# Nanobody mutations at an aromatic site on a Leptospira nucleotidyltransferase domain protein

A helical tryptophan was the most distinctive residue of the binding site on the target, a nucleotidyltransferase domain protein from Leptospira. It sat among several other aromatic side chains, with polar and charged residues nearby. All structures were computed, and each reported change in binding came from a prediction model's score for the interface, not from experiment.

Target sequence: MSVIVFPKRDPFGGMSREELMEKIRFSIRDKAIQAYLFGSIARNEEHAYSDVDLILILNTKVPFLNRPELFPELLALPVELNLFVYTPQEWEKVRNQSKYPGFWKSVFEDMIPLIKNLS

Starting nanobody: EVQLLESGGGLVQPGGSLRLSCAASGRFDFPLSSAWFRQAPGKERELVSEIHVTGGTYYADSVKGRFTISRDNSKNTLYLQMNSLKPEDTAVYYCNAFAYPDDELDDYWGQGTLVTVSS

Predicted complex (target, then binder):
């Protein structure tokens, strides 16, 4: 009698962590001024149902709720993605939220830049 | 035109419970994060609890295990269940949303509701 084995759920969509990060970097190339990974994946605390939590910073006049459409390659990734796109001015307001001990302070403490130095 | 309307404050004995509500009116359909702050006389406003659109929560150490933040998206209402109340919980409690109701990211505040814990 054979045992049916179901595939394990995988927050990286079948890729290694490094492969996923490289796909993300490629998808945002020449579009984002800065990008950060945050949440459980950034802390190496992910589980099977973890989301990929991304912050992107870019100049745009597109309304906040429509900004993910600027990144169709990201939306096509085989992962559960939470994508937050801010302008530099908005990002300063988000940074000011981190003065309180809370969600935003935790984000700023744990987030990992995806775009290294801008030269 | 965007309004946050707190209710549920009042006078309660030590060890008692209260449930605060914050109903959002207008175009508050997609707040980025929502929070309860409090301010006791002569003290600075402090973050009590926060819930992010991704479901992440925060609680101040002084309230952990006693207070529970939640949202009912169908009613567009934020709640704070406060159990085991202590005299040091006496404060004006403010509902806060960090959101884009007018296409500009900002903090939006309710008028406050007084909670008095006294024997």
């Amino acid at each position: 009698m054979s045992v049916i084995v179901f595939p394990k759920r995988d927050p990286f969509g079948g890729m290694s962590r490094e492969e996923l990060m490289e796909k993300i970097r490629f998808s945002i190339r020449d579009k984002a001024i800065q990008a950060y990974l945050f949440g459980s994946i950034a802390r190496n605390e992910e589980h099977a149902y973890s989301d990929v939590d991304l912050i992107l910073i870019l100049n745009t006049k597109v309304p906040f709720l429509n900004r993910p459409e600027l990144f169709p390659e990201l939306l096509a990734l085989p992962v559960e993605l939470n994508l937050f796109v801010y302008t530099p001015q908005e990002w300063e307001k988000v940074r000011n939220q981190s003065k309180y001990p809370g969600f935003w302070k935790s984000v700023f403490e744990d987030m990992i830049p995806l775009i290294k130095n801008l030269s | 035109e965007v309004q946050l309307l707190e209710s549920g404050g009042g006078l309660v004995q030590p060890g008692g419970s209260l449930r605060l509500s914050c109903a959002a009116s207008g175009r508050f359909d997609f707040p980025l994060s929502s929070a309860w702050f409090r301010q006791a006389p002569g003290k600075e406003r402090e973050l009590v609890s926060e819930i992010h659109v991704t479901g992440g929560t925060y609680y101040a150490d002084s309230v952990k295990g006693r207070f529970t933040i939640s949202r009912d998206n169908s009613k567009n209402t934020l709640y704070l269940q406060m159990n085991s109340l202590k005299p040091e919980d006496t404060a004006v409690y403010y509902c806060n949303a960090f959101a884009y109701p007018d296409d500009e990211l900002d903090d939006y505040w309710g008028q406050g509701t007084l909670v008095t814990v006294s024997s």

Nanobody numbering is sequential and follows no antibody scheme. Mutations always refer to the binder, and each step was compared with the template, the best design up to that point.

At the start, target W104 was contacted by all three binder loops, through L32 and S33 (CDR1), H52 (CDR2) and F98 (CDR3). CDR2 also covered target F84 and F103, while CDR3 lay along the target helix carrying E90, K93 and Q97.

## Step 1. F98→I + Y100→F

F98→I + Y100→F ranked far worse than the template. In CDR3, F98 had rested against target K93, V94, Q97 and W104, while Y100 had touched target F64 and hydrogen-bonded to E90. The variant lacked both a ring and a hydroxyl and could not be placed reliably, so neither loss could be singled out.

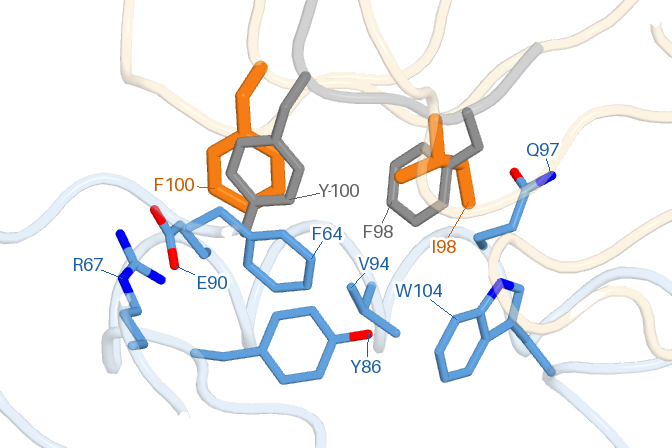
F98→I + Y100→F near target F64, E90, V94 and W104, with old side chains gray, new ones orange and target residues blue. Throughout, dashed lines are the polar contacts of just the one model drawn; the description keeps to bonds found in a majority of the models.

## Step 2. S33→L + H52→G

S33→L + H52→G was far inferior by the score. S33 in CDR1 had hydrogen-bonded to target W104, and H52 in CDR2 had contacted target F84, F103 and W104. Leucine cannot form that side-chain bond and glycine offers no ring, which may explain why no dependable complex emerged.

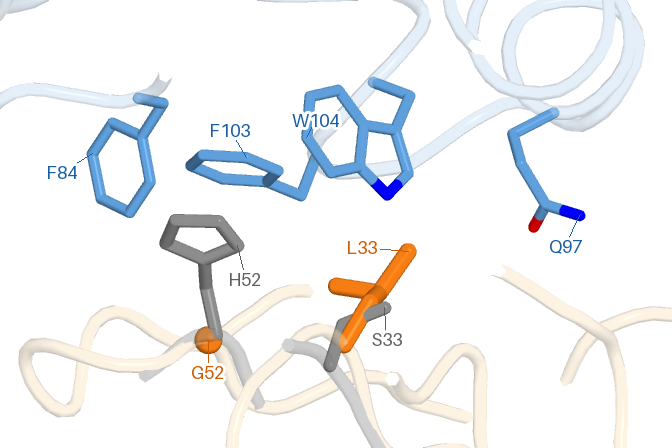
S33→L + H52→G, overlaid on the template's pose, near target F84, F103 and W104.

## Step 3. Y58→P

Y58→P alone ranked far worse. This CDR2 tyrosine had lain on target P101 and G102 and hydrogen-bonded to the P101 backbone. The variant's placement was uncertain, probably because proline cannot reach across that loop and may distort the binder's own strand.

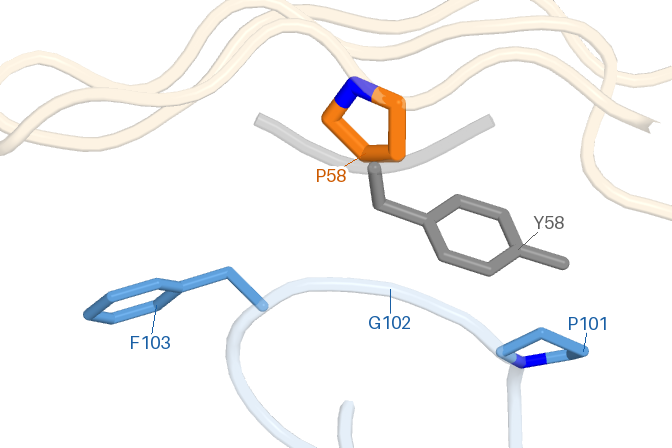
Y58→P beside target P101, G102 and F103.

## Step 4. Y58→R + Y100→R

With Y58→R + Y100→R, the score fell far below the template's. The tyrosines had rested on the target's P101–G102 loop and on its F64 and E90, respectively. Arginine could in principle pair with E90, but no convincing binding mode appeared, suggesting that flexible cations replaced one or both rings poorly.

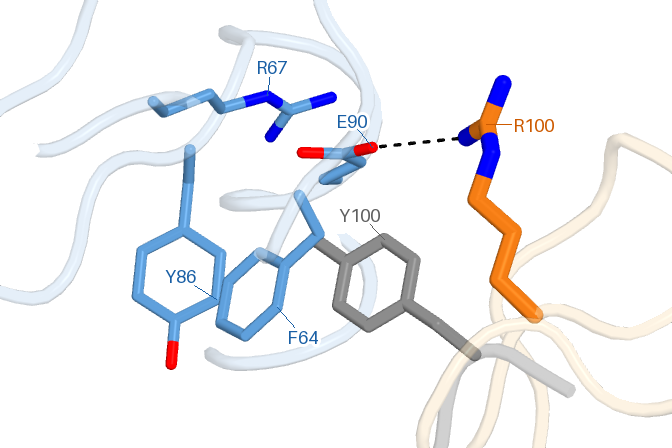
Y100→R near target F64, R67, Y86 and E90.

## Step 5. E50→W + F98→Y

E50→W + F98→Y also ranked far worse. E50 in CDR2 had contacted target F103 and hydrogen-bonded to its backbone, and F98 had sat against target V94 and W104. The complex became too uncertain to interpret, although a bulky indole or an added hydroxyl could each have caused crowding.

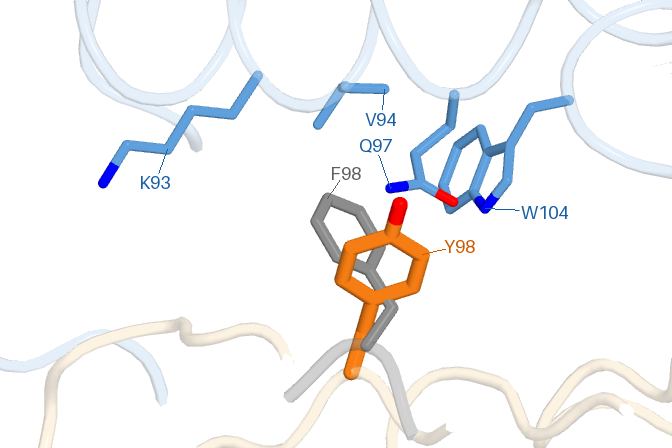
F98→Y, overlaid on the template's pose, near target K93, V94, Q97 and W104.

## Step 6. H52→F + T54→F

The CDR2 pair H52→F + T54→F proved far inferior. H52 had met three target aromatics, and T54 had touched target N82 and F84. No trustworthy placement remained, perhaps because two phenyl rings exceeded the room around F84.

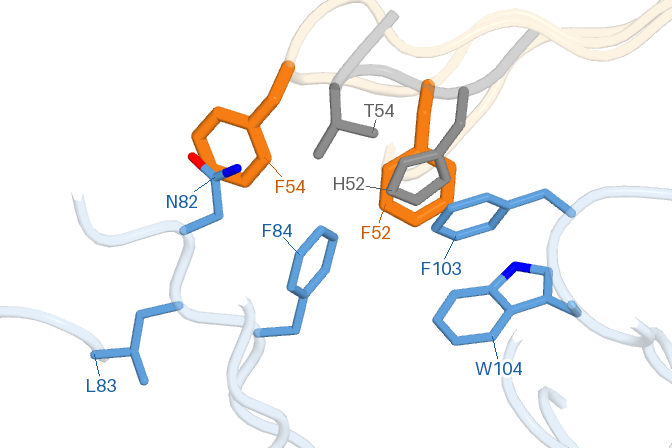
H52→F + T54→F near target N82, F84, F103 and W104.

## Step 7. E50→V + L105→E

E50→V + L105→E ranked far below the template. Valine could not retain E50's hydrogen bond to target F103. L105 in CDR3 had leaned on target Y86 and E90, so glutamate there risked charge repulsion. Either effect might account for the absence of a well-defined complex.

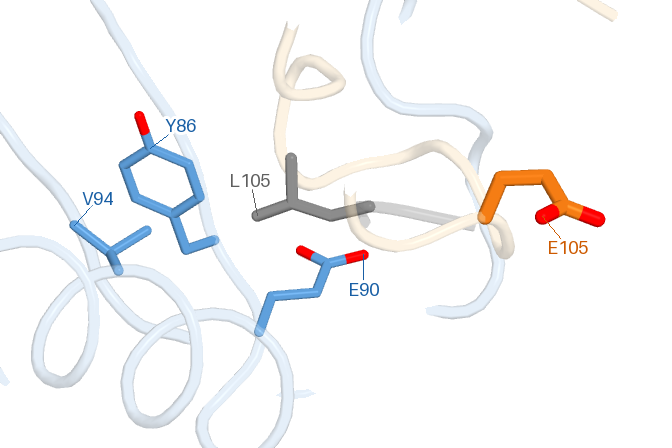
L105→E, overlaid on the template's pose, near target Y86, E90 and V94.

## Step 8. Y100→F

Y100→F was superior by the score and became the template. The ring gave up its hydrogen bond to target E90, stayed against F64 and E90, and added contact with Y86. Nonpolar packing apparently compensated in this background. The result also implicated F98→I, alone or in combination, in the decline at step 1.

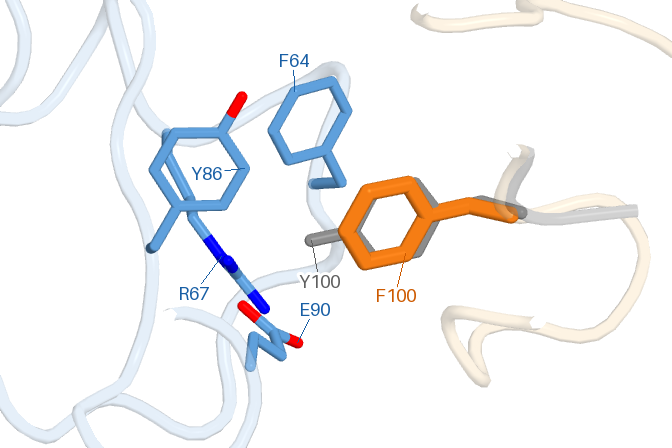
Y100→F among target F64, R67, Y86 and E90.

## Step 9. L32→I + S33→T

L32→I + S33→T ranked better, and both CDR1 mutations were carried forward. Position 32 kept target F64 but exchanged F84 and Y86 for W104. Position 33 switched from hydrogen bonding with W104 to packing against it. These compact, branched side chains may have fitted the tryptophan better, though their contributions were not separated.

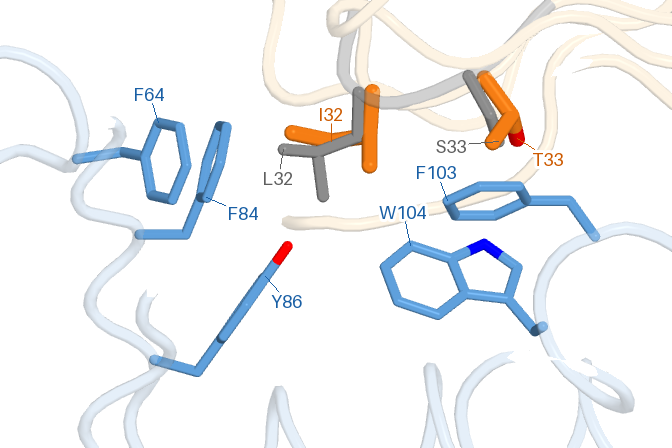
L32→I + S33→T near target F64, F84, Y86 and W104.

## Step 10. G56→S + F100→Y

G56→S + F100→Y was inferior and was not retained. G56 in CDR2 had only grazed target F103, and serine made no lasting contact. Tyrosine regained the bond to target E90 but lost Y86. Binder T33, E50 and H52 each lost packing against a target aromatic, possibly outweighing a new contact between framework F37 and target Y100.

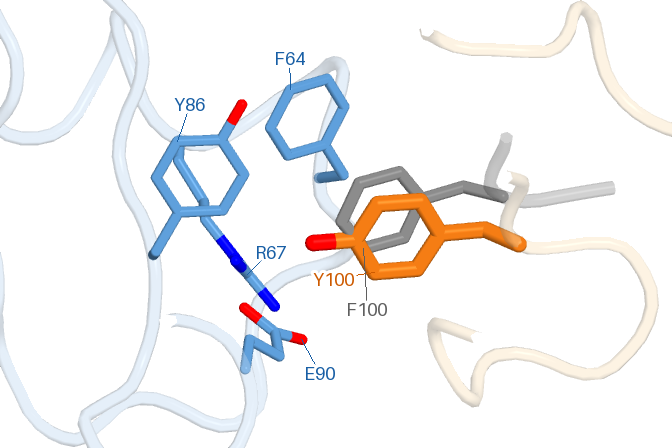
F100→Y near target F64, R67, Y86 and E90.

## Step 11. F100→A + D107→G

A far worse ranking followed F100→A + D107→G. These CDR3 mutations removed the ring facing target F64, Y86 and E90 and the carboxylate bonded to target Q97. The model could not position the variant with confidence, consistent with the loop losing two supports at once.

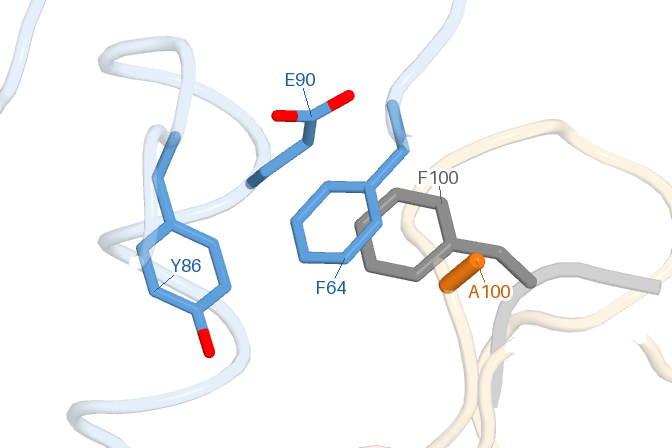
F100→A near target F64, Y86 and E90.

## Step 12. T54→Q + F100→W

T54→Q + F100→W was far inferior by the score. Tryptophan kept the contacts with target F64, Y86 and E90 and added a hydrogen bond to E90. However, glutamine scarcely reached target N82 and F84, and binder I32, T33 and E50 each lost a packing contact. The longer side chains may have displaced their neighbors.

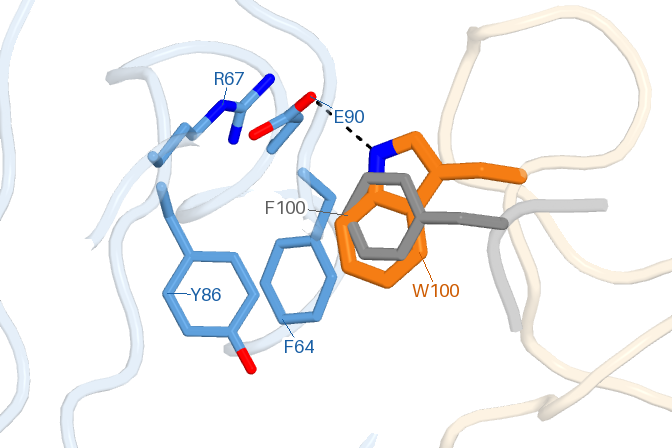
F100→W among target F64, R67, Y86 and E90.

## Step 13. Y58→F + D107→E

Y58→F + D107→E ranked worse despite its conservative chemistry. Phenylalanine still covered target P101 and G102, and glutamate still hydrogen-bonded to target Q97. These unchanged contacts did not explain the decline.

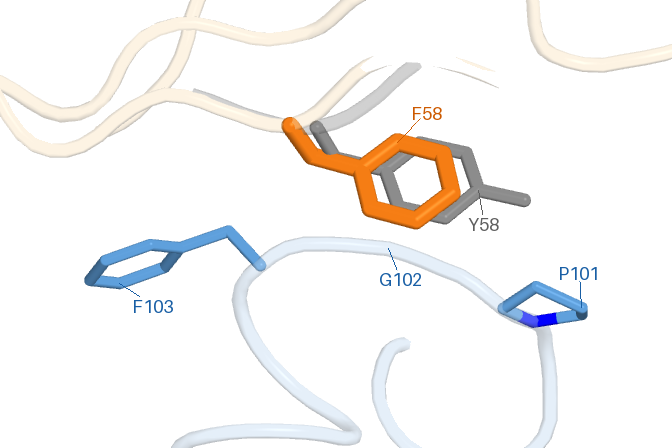
Y58→F beside target P101, G102 and F103.

## Step 14. V53→A + P101→L

V53→A + P101→L ranked better and supplied the next template. Alanine in CDR2 gave up valine's contact with target F84, and binder position 101 in CDR3 had no stable contact before or after. Framework F37 and L47 now met target Y100, and binder D103 reached target P63, while binder E50 and H52 lost some packing. The benefit was probably indirect, through a shift in how the nanobody sat.

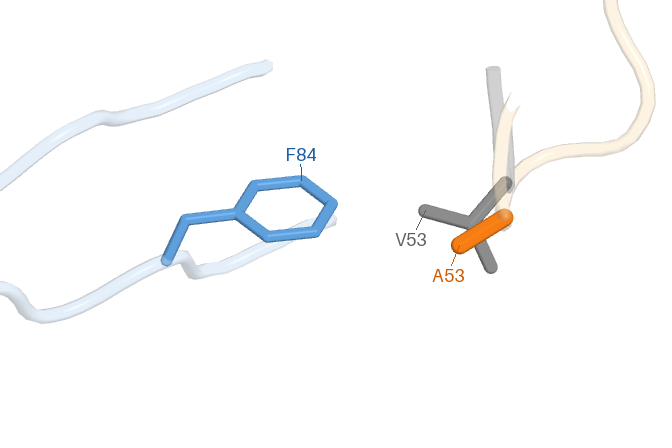
V53→A beside target F84.

## Step 15. F100→V

F100→V was about level with the template, which was kept. Valine touched target F64 but no longer reached Y86 or E90. Binder I32 moved from F64 to Y86, and H52 and A53 picked up target W104 and F84. This repacking may have offset the missing ring.

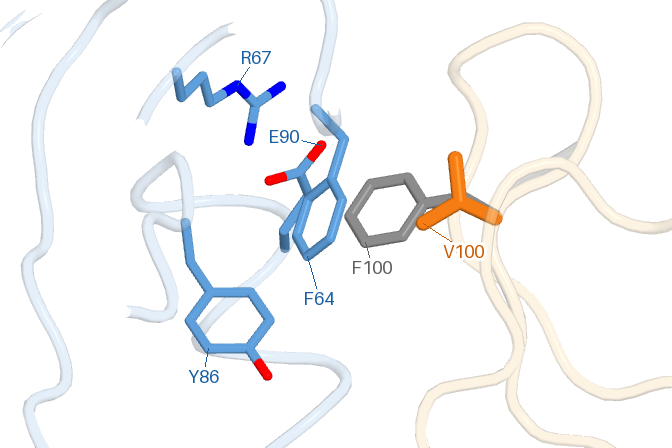
F100→V near target F64, R67, Y86 and E90.

## Step 16. H52→Y

H52→Y left the ranking essentially unchanged and was not adopted. Tyrosine retained target F103 but lost F84, as did binder T54, while I32 traded target F64 for Y86. A larger ring thus seemed tolerable here, without offering an advantage.

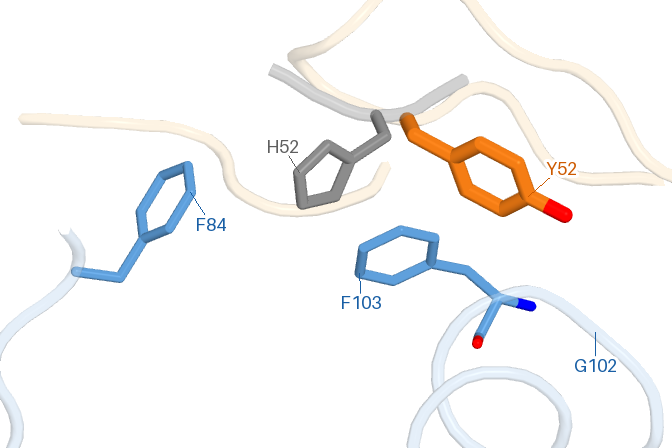
H52→Y near target F84, G102 and F103.

## Step 17. D29→V + F100→I

D29→V + F100→I was inferior to the template. Valine in CDR1 firmed up a marginal contact with target L65, but isoleucine kept only target F64. Because valine at 100 had been similarly limited without penalty, the loss of binder contacts with target Y100 and P63 was a likelier explanation.

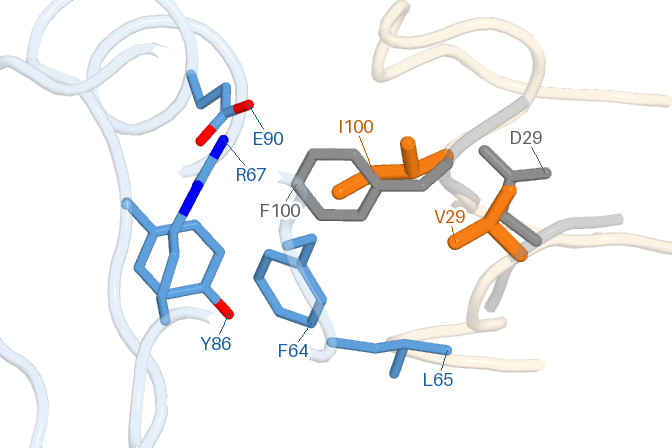
D29→V + F100→I near target F64, L65, Y86 and E90.

## Step 18. E50→A + Y58→Q

The combination E50→A + Y58→Q ranked worse. Alanine lost the hydrogen bond to the target F103 backbone. Glutamine touched only target G102, giving up tyrosine's packing and backbone bond at P101. New contacts with target W104 and F84 apparently did not make up for these losses.

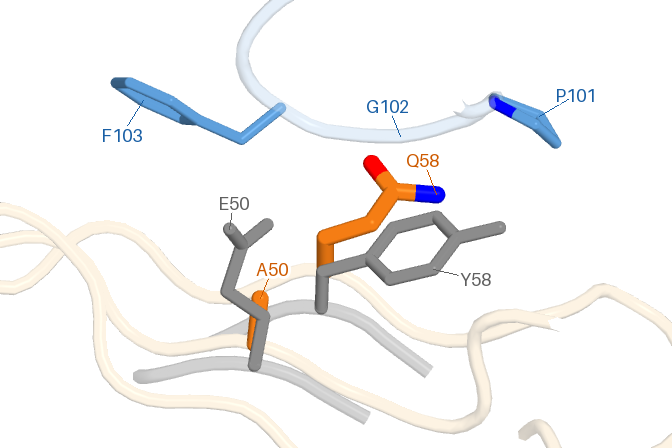
E50→A + Y58→Q near target P101, G102 and F103.

## Step 19. P31→V + F100→Y

P31→V + F100→Y was superior by the score, and both mutations were kept. Position 31 in CDR1 made no persistent target contact in either form. Tyrosine again exchanged target Y86 for a hydrogen bond to E90. Binder E50 regained packing on target F103, and H52 on F38 and W104, although binder E104 lost its salt bridge to target K93. Since tyrosine had ranked below phenylalanine earlier, replacing the proline may have helped by relaxing CDR1, but this was not tested alone.

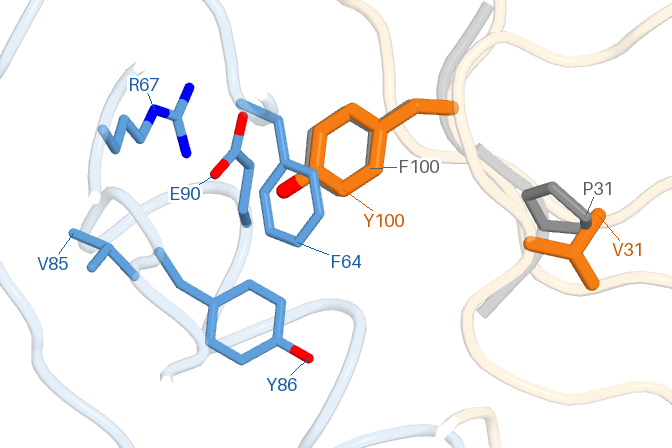
P31→V + F100→Y near target F64, R67, Y86 and E90.

## Final design

The step 19 variant was the best overall, ranking far above the start with a confidently predicted interface. It carried P31→V + L32→I + S33→T + V53→A + P101→L, with binder position 100 back at tyrosine.

Final nanobody: EVQLLESGGGLVQPGGSLRLSCAASGRFDFVITSAWFRQAPGKERELVSEIHATGGTYYADSVKGRFTISRDNSKNTLYLQMNSLKPEDTAVYYCNAFAYLDDELDDYWGQGTLVTVSS

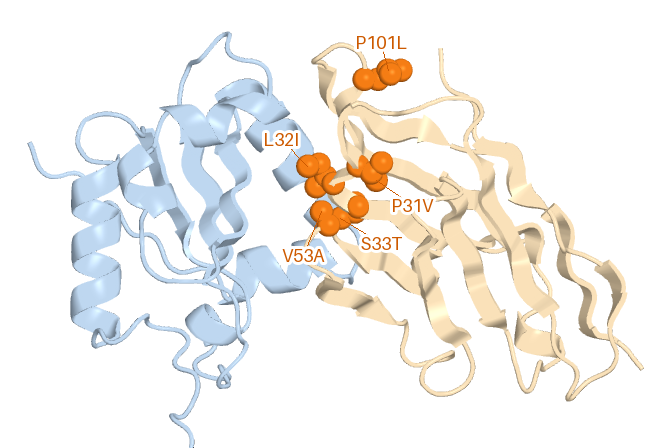
The final complex, with the target pale blue, the binder pale orange and side chains that differ from the start as orange spheres.

## What the predictions favored at this site

The predictions favored compact, branched side chains at binder positions 32 and 33 against target W104, with a ring at 52 beside target F103 and small residues at 53 and 54 over F84. The best designs retained binder E50 and Y58, which could hydrogen-bond to the backbone of target F103 and P101. They also kept F98, L105 and D107, supplying a ring, an aliphatic side chain and a hydrogen-bond acceptor along the target's E90–Q97 helix.

Binder position 100 was more flexible: phenylalanine, tyrosine or valine could serve against target F64, depending on the background. Replacing binder prolines 31 and 101 accompanied improvements without direct contact.

The clearest mutation to avoid was proline at 58. Evidence from paired mutations also argued against replacing E50 or F98, enlarging T54, stripping the side chain from 52 or 107, and placing a charge at 100 or 105.